The binder covers a largely helical surface of a Sphingomonas ArsR-family transcriptional regulator, where nonpolar side chains lie among charged ones. All structures and binding effects described here are computed predictions rather than measurements.

Target sequence: MTKHRHQLAALDSDFLKVLAGRTRIMLLWELYEGEKSVGDVAKAINIQDTAASQQLSILKAAGLVSTRREGQRTFYSLVNEDARQLLAAVREMTMKSEAEAVE

Starting binder, the first baseline: SDDDEEAAAEEAEEAAGGGDSSRITAIIRFLRKLTKLMKKLKAEGPKSPEVRKAAKDIIKEIHPYADSPHVQLVINFLEAILAQ

Modelled complex:
Amino acid sequence: MTKHRHQLAALDSDFLKVLAGRTRIMLLWELYEGEKSVGDVAKAINIQDTAASQQLSILKAAGLVSTRREGQRTFYSLVNEDARQLLAAVREMTMKSEAEAVE
Amino acid sequence: SDDDEEAAAEEAEEAAGGGDSSRITAIIRFLRKLTKLMKKLKAEGPKSPEVRKAAKDIIKEIHPYADSPHVQLVINFLEAILAQ
Repeated sequence: MTKHRHQLAALDSDFLKVLAGRTRIMLLWELYEGEKSVGDVAKAINIQDTAASQQLSILKAAGLVSTRREGQRTFYSLVNEDARQLLAAVREMTMKSEAEAVE
Repeated sequence: SDDDEEAAAEEAEEAAGGGDSSRITAIIRFLRKLTKLMKKLKAEGPKSPEVRKAAKDIIKEIHPYADSPHVQLVINFLEAILAQ
């Protein structure tokens, strides 16, 4: 029964280090909502396209994102399920903490 | 080692430039706690007192958010370490 549900399969320190980069977290945060081109995600987090491309290449090499081509544009999407689940957890923790502070 | 990792991460944060730095910093600190736990787990095994304390501390920190199924998955992962 529990093996049918997603569980964090194998977190290790190398995986978590890739995830814990500031620019990489900002990029993954944007991609959590859906795929984006390099230009769109770079604009969303206010960095240059070349900087975004470099960091996205690191994420792709680590298996966290994948690409889809449409003409000459390249779109990135978040595909690693462990990364998605960790991001979802931290998003909910930060959102709930902010709501409590407002009250 | 752990100090070097933290210093390198802070330098990377400054180089990438700021946005919502308070929230992003909190996320990175949490992820680094997990990273340190996993390093100790690999080096010392699941019965190490330091490993077990770190896992329990993280569970205690995030337990208030356990109504989230995503947070519960992290708790389950940490509890599986403690069950070994």

Mutations are always in the binder, and each mutant is built on and compared with the baseline, the best design so far.

What does p.Arg32Asn/p.Leu73Phe do? Arg32 grazes target Ala20, while Leu73 packs against target His6 and Gln85. The mutant is a poorer predicted binder. Asn32 still grazes Ala20, but Phe73 loses His6, suggesting that a rigid ring fits less well than leucine.

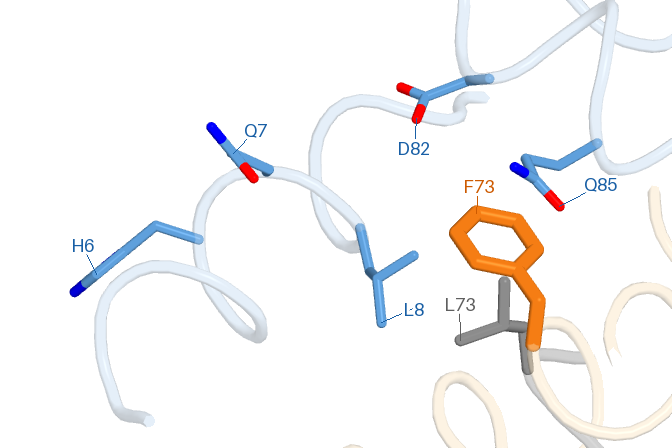
The p.Leu73Phe site with target His6 and Gln85, showing the old side chain in gray, the new in orange and target residues in blue. Throughout, dashed lines are the polar contacts of just the one model drawn; the text follows the consensus of the predictions, so the two can differ.

How does p.Thr35Asp/p.Leu73Phe fare? Thr35 rests on target Ser13 and Lys17, and Leu73 on His6 and Gln85. Again the result is a poorer predicted binder. Asp35 trades Lys17 for Leu16, and Phe73 loses His6. The shared phenylalanine is a suspect, though it is not tested alone.

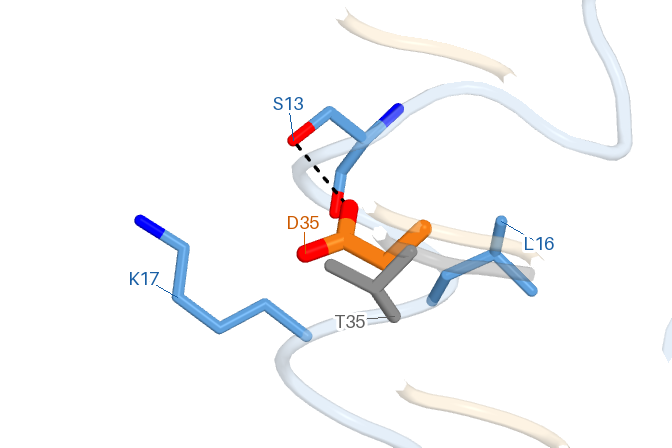
Mutation p.Thr35Asp with target Ser13, Leu16 and Lys17.

What about p.Glu13Tyr/p.Phe30Tyr? Binder Glu13 touches target Arg22, and Phe30 lies on target Val90 and Met93. This pair makes a poorer predicted binder. Tyr13 meets Met26 instead, while Tyr30 keeps both partners. Removing an acid near arginine, or adding a hydroxyl to a nonpolar patch, could be responsible.

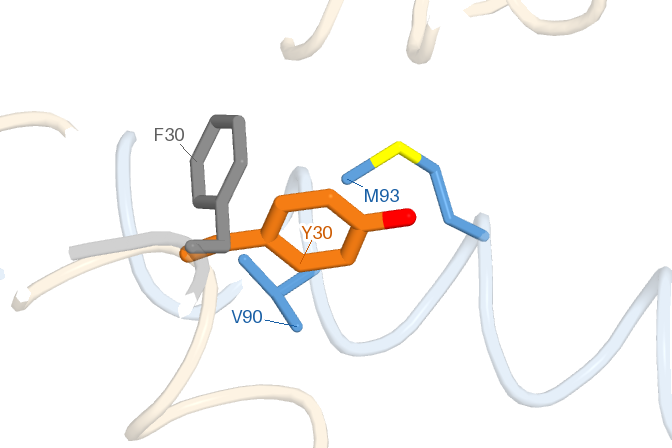
Mutation p.Phe30Tyr with target Val90 and Met93.

What follows from p.Ser68Gly/p.Leu73Phe? Ser68 hydrogen-bonds to target Glu92, and Leu73 contacts target His6 and Gln85. The mutant is a poorer predicted binder. Both new residues only skim the target, and binder His70 switches its hydrogen bond from Gln85 to Glu92, suggesting that this region sits differently.

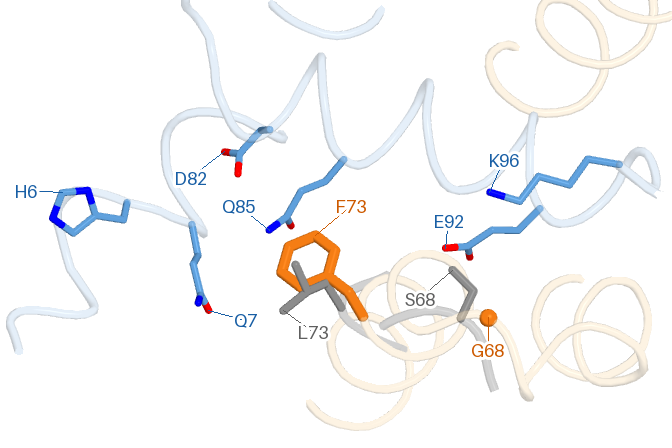
Mutations p.Ser68Gly/p.Leu73Phe with target His6, Gln85 and Glu92.

How does p.Ile28Glu/p.Phe77Arg compare? Ile28 packs against target Ala20 and Arg22, and Phe77 against target Leu8 and Leu11. The mutant is a better predicted binder and becomes the baseline. Glu28 forms a salt bridge with Arg22 and touches Ile25. Arg77 keeps Leu11, while binder Leu73 picks up Leu8. Charge pairing or repacking may help, but neither mutation is isolated.

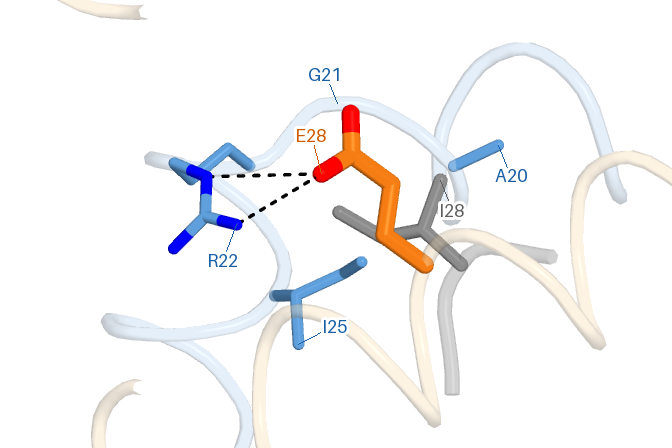
Mutation p.Ile28Glu with target Arg22 and Ile25.

What happens with p.Glu28His/p.Tyr65Val? Glu28 pairs with target Arg22 and touches Ile25, while Tyr65 lies on target Met93 and Lys96. A poorer predicted binder results. His28 loses the salt bridge but hydrogen-bonds to Ala20's backbone, and Val65 keeps both partners. The imidazole may fit awkwardly, or the small valine may cover too little.

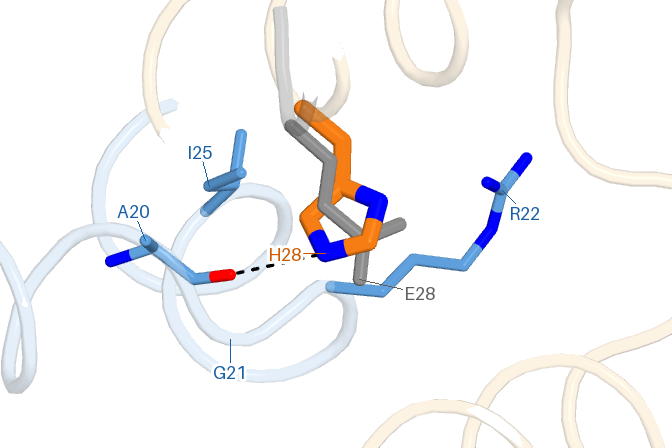
Mutation p.Glu28His with target Ala20, Gly21, Arg22 and Ile25.

And p.Ala7Glu/p.Glu28Val? Binder Ala7 has no steady target contact, whereas Glu28 has its salt bridge to target Arg22. The mutant is a comparable predicted binder, and the baseline stays. Glu7 remains off the interface, and Val28 packs against Arg22 and Ile25, so the salt bridge appears dispensable.

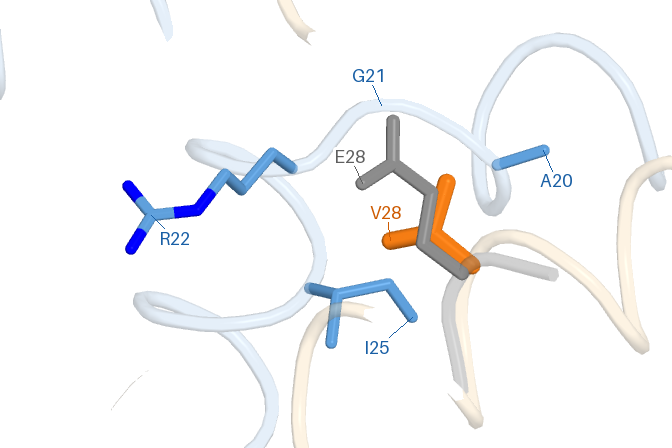
Mutation p.Glu28Val with target Arg22 and Ile25.

What comes of p.Ile27Gln/p.Glu44Leu? Ile27 packs among target Ile25, Trp29, Val90 and Thr94, while Glu44 makes no lasting contact. This is a better predicted binder and the new baseline. Gln27 hydrogen-bonds to Trp29 and Thr94 and still packs on Trp29 and Val90. Its amide plausibly satisfies polar groups that isoleucine cannot, though Leu44, off the interface, could contribute indirectly.

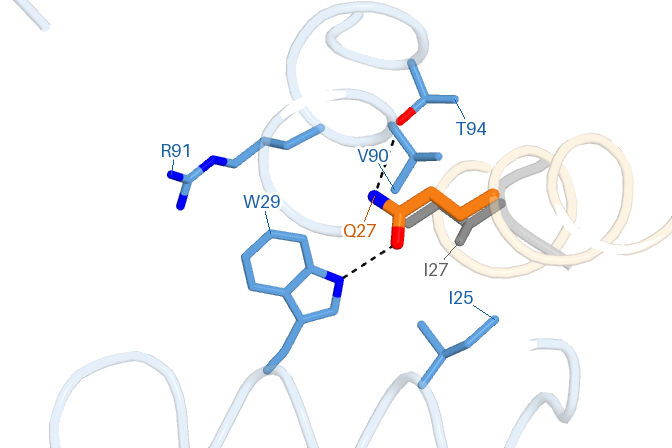
Mutation p.Ile27Gln with target Trp29, Val90 and Thr94.

Does p.Glu14Leu/p.Ser68Asn make a difference? Binder Glu14 has no steady partner, and Ser68 now simply rests against target Glu92. The mutant is neither a better nor a poorer predicted binder, and is set aside. Leu14 stays clear and Asn68 keeps Glu92, so this loop position seems to accept another small polar residue.

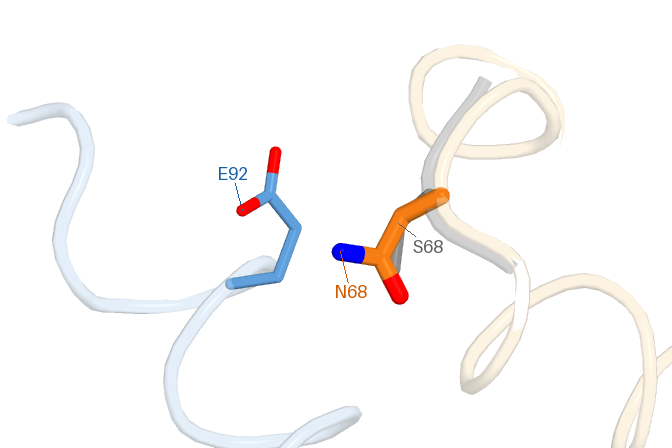
Mutation p.Ser68Asn with target Glu92.

Where does p.Glu14Arg/p.Arg23Gln lead? Binder Glu14 is off the interface, while Arg23 touches target Thr94 and forms a salt bridge with Glu98. It gives a similar predicted binder, leaving the baseline unchanged. Arg14 finds no partner and Gln23 merely packs on Glu98, suggesting that this charge pair adds little.

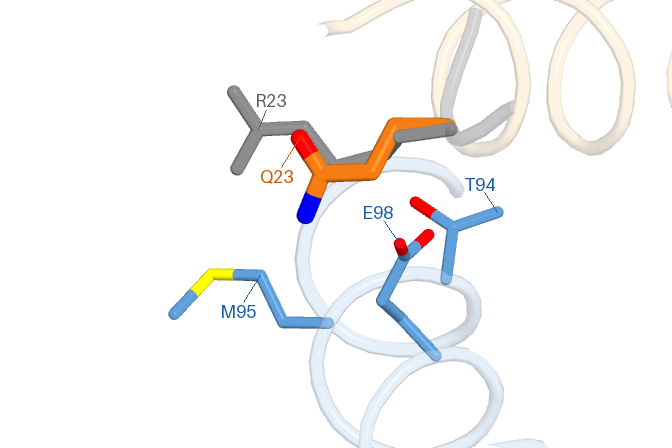
Mutation p.Arg23Gln with target Thr94 and Glu98.

What is the effect of p.Leu34Phe/p.Ile62Lys? Leu34 contacts target Leu16, and Ile62 contacts target Met93. The mutant is a poorer predicted binder. Phe34 reaches Leu11 and Leu86 as well, but Lys62 hardly meets Met93. Losing that nonpolar contact may outweigh the added packing, or the ring may crowd its neighbors.

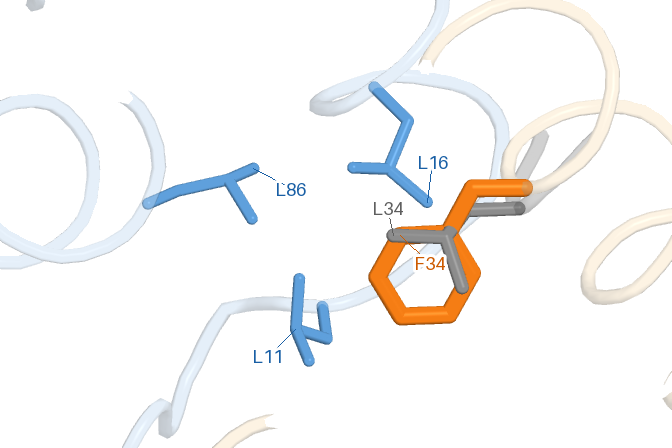
Mutation p.Leu34Phe with target Leu11, Leu16 and Leu86.

How about p.Lys39Gln/p.Arg77Lys? Lys39 touches target Ser13, and Arg77 touches target Leu11. As a predicted binder the mutant is about equal, so the baseline holds. Both contacts survive, and Lys77 adds a hydrogen bond to Leu8's backbone. These long polar side chains seem able to stand in for the old ones.

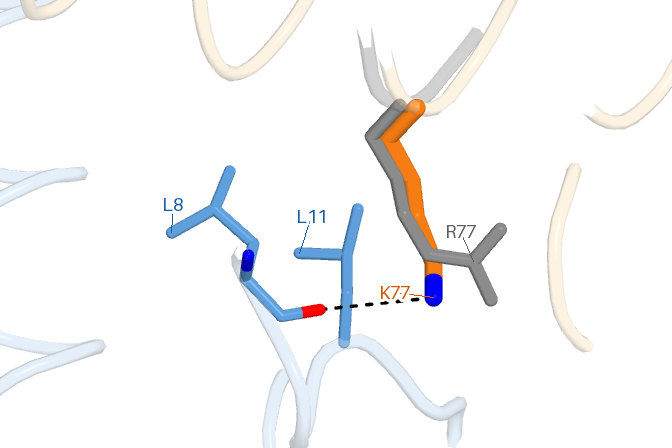
Mutation p.Arg77Lys with target Leu8 and Leu11.

What does p.Arg23Gln/p.Lys39Pro bring? Arg23 contacts target Thr94 and Glu98, and Lys39 contacts target Ser13. The mutant is a far poorer predicted binder. The binder shifts, Gln23 only brushes Glu98, and Pro39 loses touch. Since Gln23 is tolerated earlier, the likely cause is proline, which lacks the backbone NH needed within a helix.

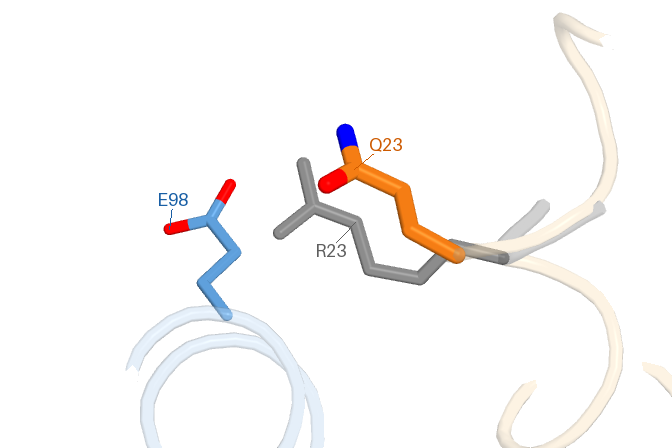
Mutation p.Arg23Gln with target Glu98, the old binder laid onto the new pose.

What results from p.Ile24Glu/p.Arg32Lys? Ile24 nestles against target Arg22, Ile25 and Met26, while Arg32 grazes target Ala20. This pair yields a much poorer predicted binder. Lys32 behaves like the arginine, but Glu24 has no steady contact, and binder Ser21 and Thr25 lose their hydrogen bonds to Arg22. A carboxylate probably cannot replace this nonpolar anchor.

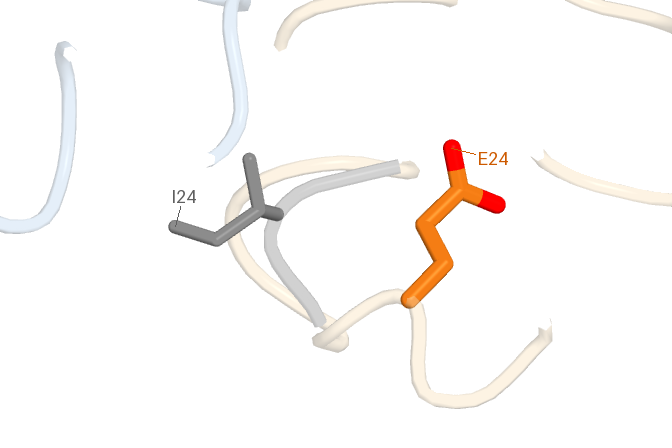
Mutation p.Ile24Glu, the old binder laid onto the new pose, with no target residue close enough to draw.

How does p.Met38Phe/p.Tyr65Leu perform? Met38 spans target Leu11, Asp12, Ser13 and Leu16, and Tyr65 rests on target Met93. The mutant is a comparable predicted binder and is not kept. Phe38 retains the same partners, and Leu65 touches Met93 and Lys96. Both sites apparently accommodate other sizable nonpolar groups.

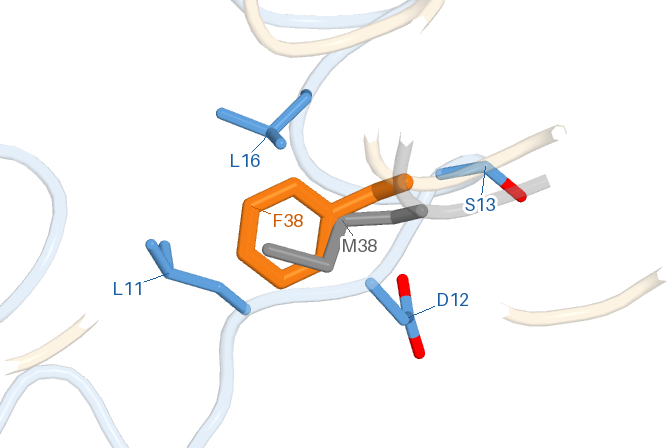
Mutation p.Met38Phe with target Leu11, Asp12, Ser13 and Leu16.

And what of p.Asp20Asn/p.Ile62Glu? Binder Asp20 has no steady target contact, while Ile62 packs on target Met93. A far poorer predicted binder emerges. Asn20 stays clear, and Glu62 still touches Met93. As with lysine, a charge probably suits this nonpolar contact badly, although Asn20 could also unsettle its helix.

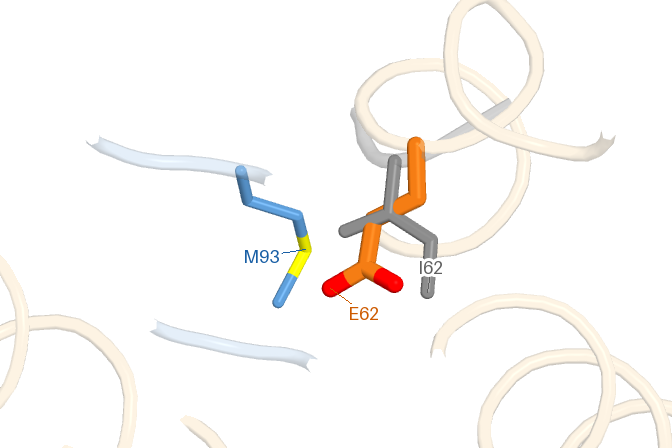
Mutation p.Ile62Glu with target Met93.

What happens under p.Met38Leu/p.Leu73His? Met38 covers target Leu11, Asp12, Ser13 and Leu16, and Leu73 now packs on target Leu8 and Gln85. The mutant is a much poorer predicted binder. Leu38 loses only Leu11, whereas His73 loses all steady contact, making the polar ring the likelier cause.

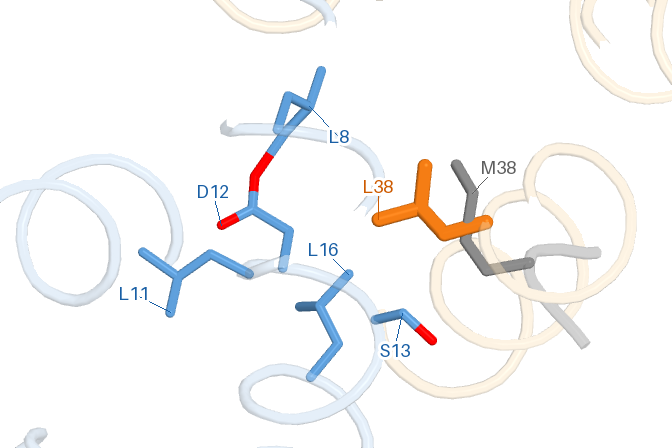
Mutation p.Met38Leu with target Leu11, Asp12, Ser13 and Leu16.

How does p.Glu14Leu/p.Met38Ser turn out? Binder Glu14 is away from the target, and Met38 lies across target Leu11, Asp12, Ser13 and Leu16. It is a similar predicted binder, and the baseline stands. Leu14 makes no steady contact, while Ser38 hydrogen-bonds to the backbone of Leu11 and Ser13, perhaps offsetting the lost packing.

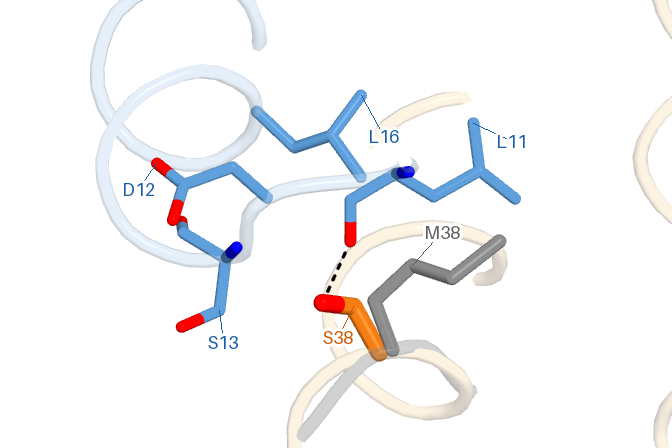
Mutation p.Met38Ser with target Leu11, Ser13 and Leu16.

What does p.Ser68Thr/p.Val71Tyr do? Ser68 rests on target Glu92, and Val71 on target Ala89. The mutant is a far poorer predicted binder. Thr68 gains a hydrogen bond to Glu92, and Tyr71 reaches Met93 too, so the contacts do not explain the decline. Tyrosine may be too bulky here.

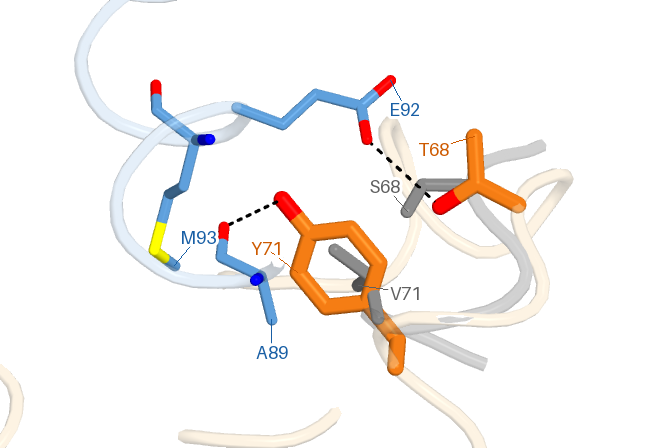
Mutations p.Ser68Thr/p.Val71Tyr with target Ala89, Glu92 and Met93.

The best design carries p.Ile27Gln/p.Ile28Glu/p.Glu44Leu/p.Phe77Arg. It is a far better predicted binder than the starting design, with a confidently modelled interface.

Its sequence: SDDDEEAAAEEAEEAAGGGDSSRITAQERFLRKLTKLMKKLKALGPKSPEVRKAAKDIIKEIHPYADSPHVQLVINRLEAILAQ

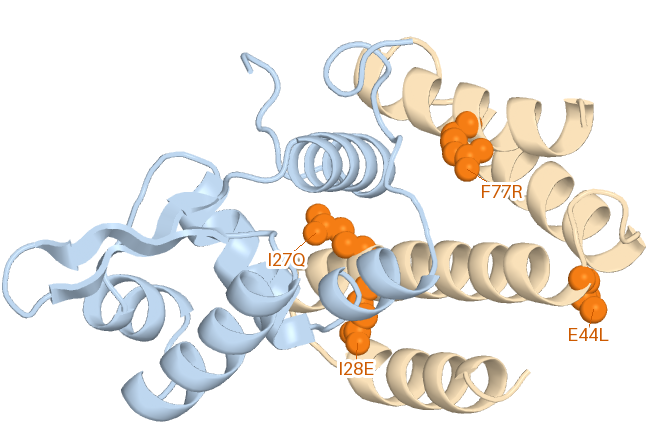
The whole final complex, with the target pale blue, the binder pale orange and side chains that differ from the start as orange spheres.

Because the mutations come in pairs, preferences at single positions remain inferences. The predictions favor nonpolar binder side chains at the main contacts: Ile24 against target Ile25 and Met26, Phe30 and Ile62 against Met93, Leu34 against Leu16, compact Val71 against Ala89, and Leu73 against Leu8 and Gln85. Binder Leu31, never varied, packs among target Leu19, Ala20, Ile25 and Val90.

They also favor an amide at binder position 27 to hydrogen-bond with target Trp29 and Thr94, glutamate or valine at 28 beside target Arg22, and arginine or lysine at 77 beside target Leu11. Position 38 accepts methionine, phenylalanine or serine, and the salt bridges from 23 and 28 look optional. The predictions weigh against charges at binder positions 24 and 62, rings at 71 and 73, and proline in the helix at 39.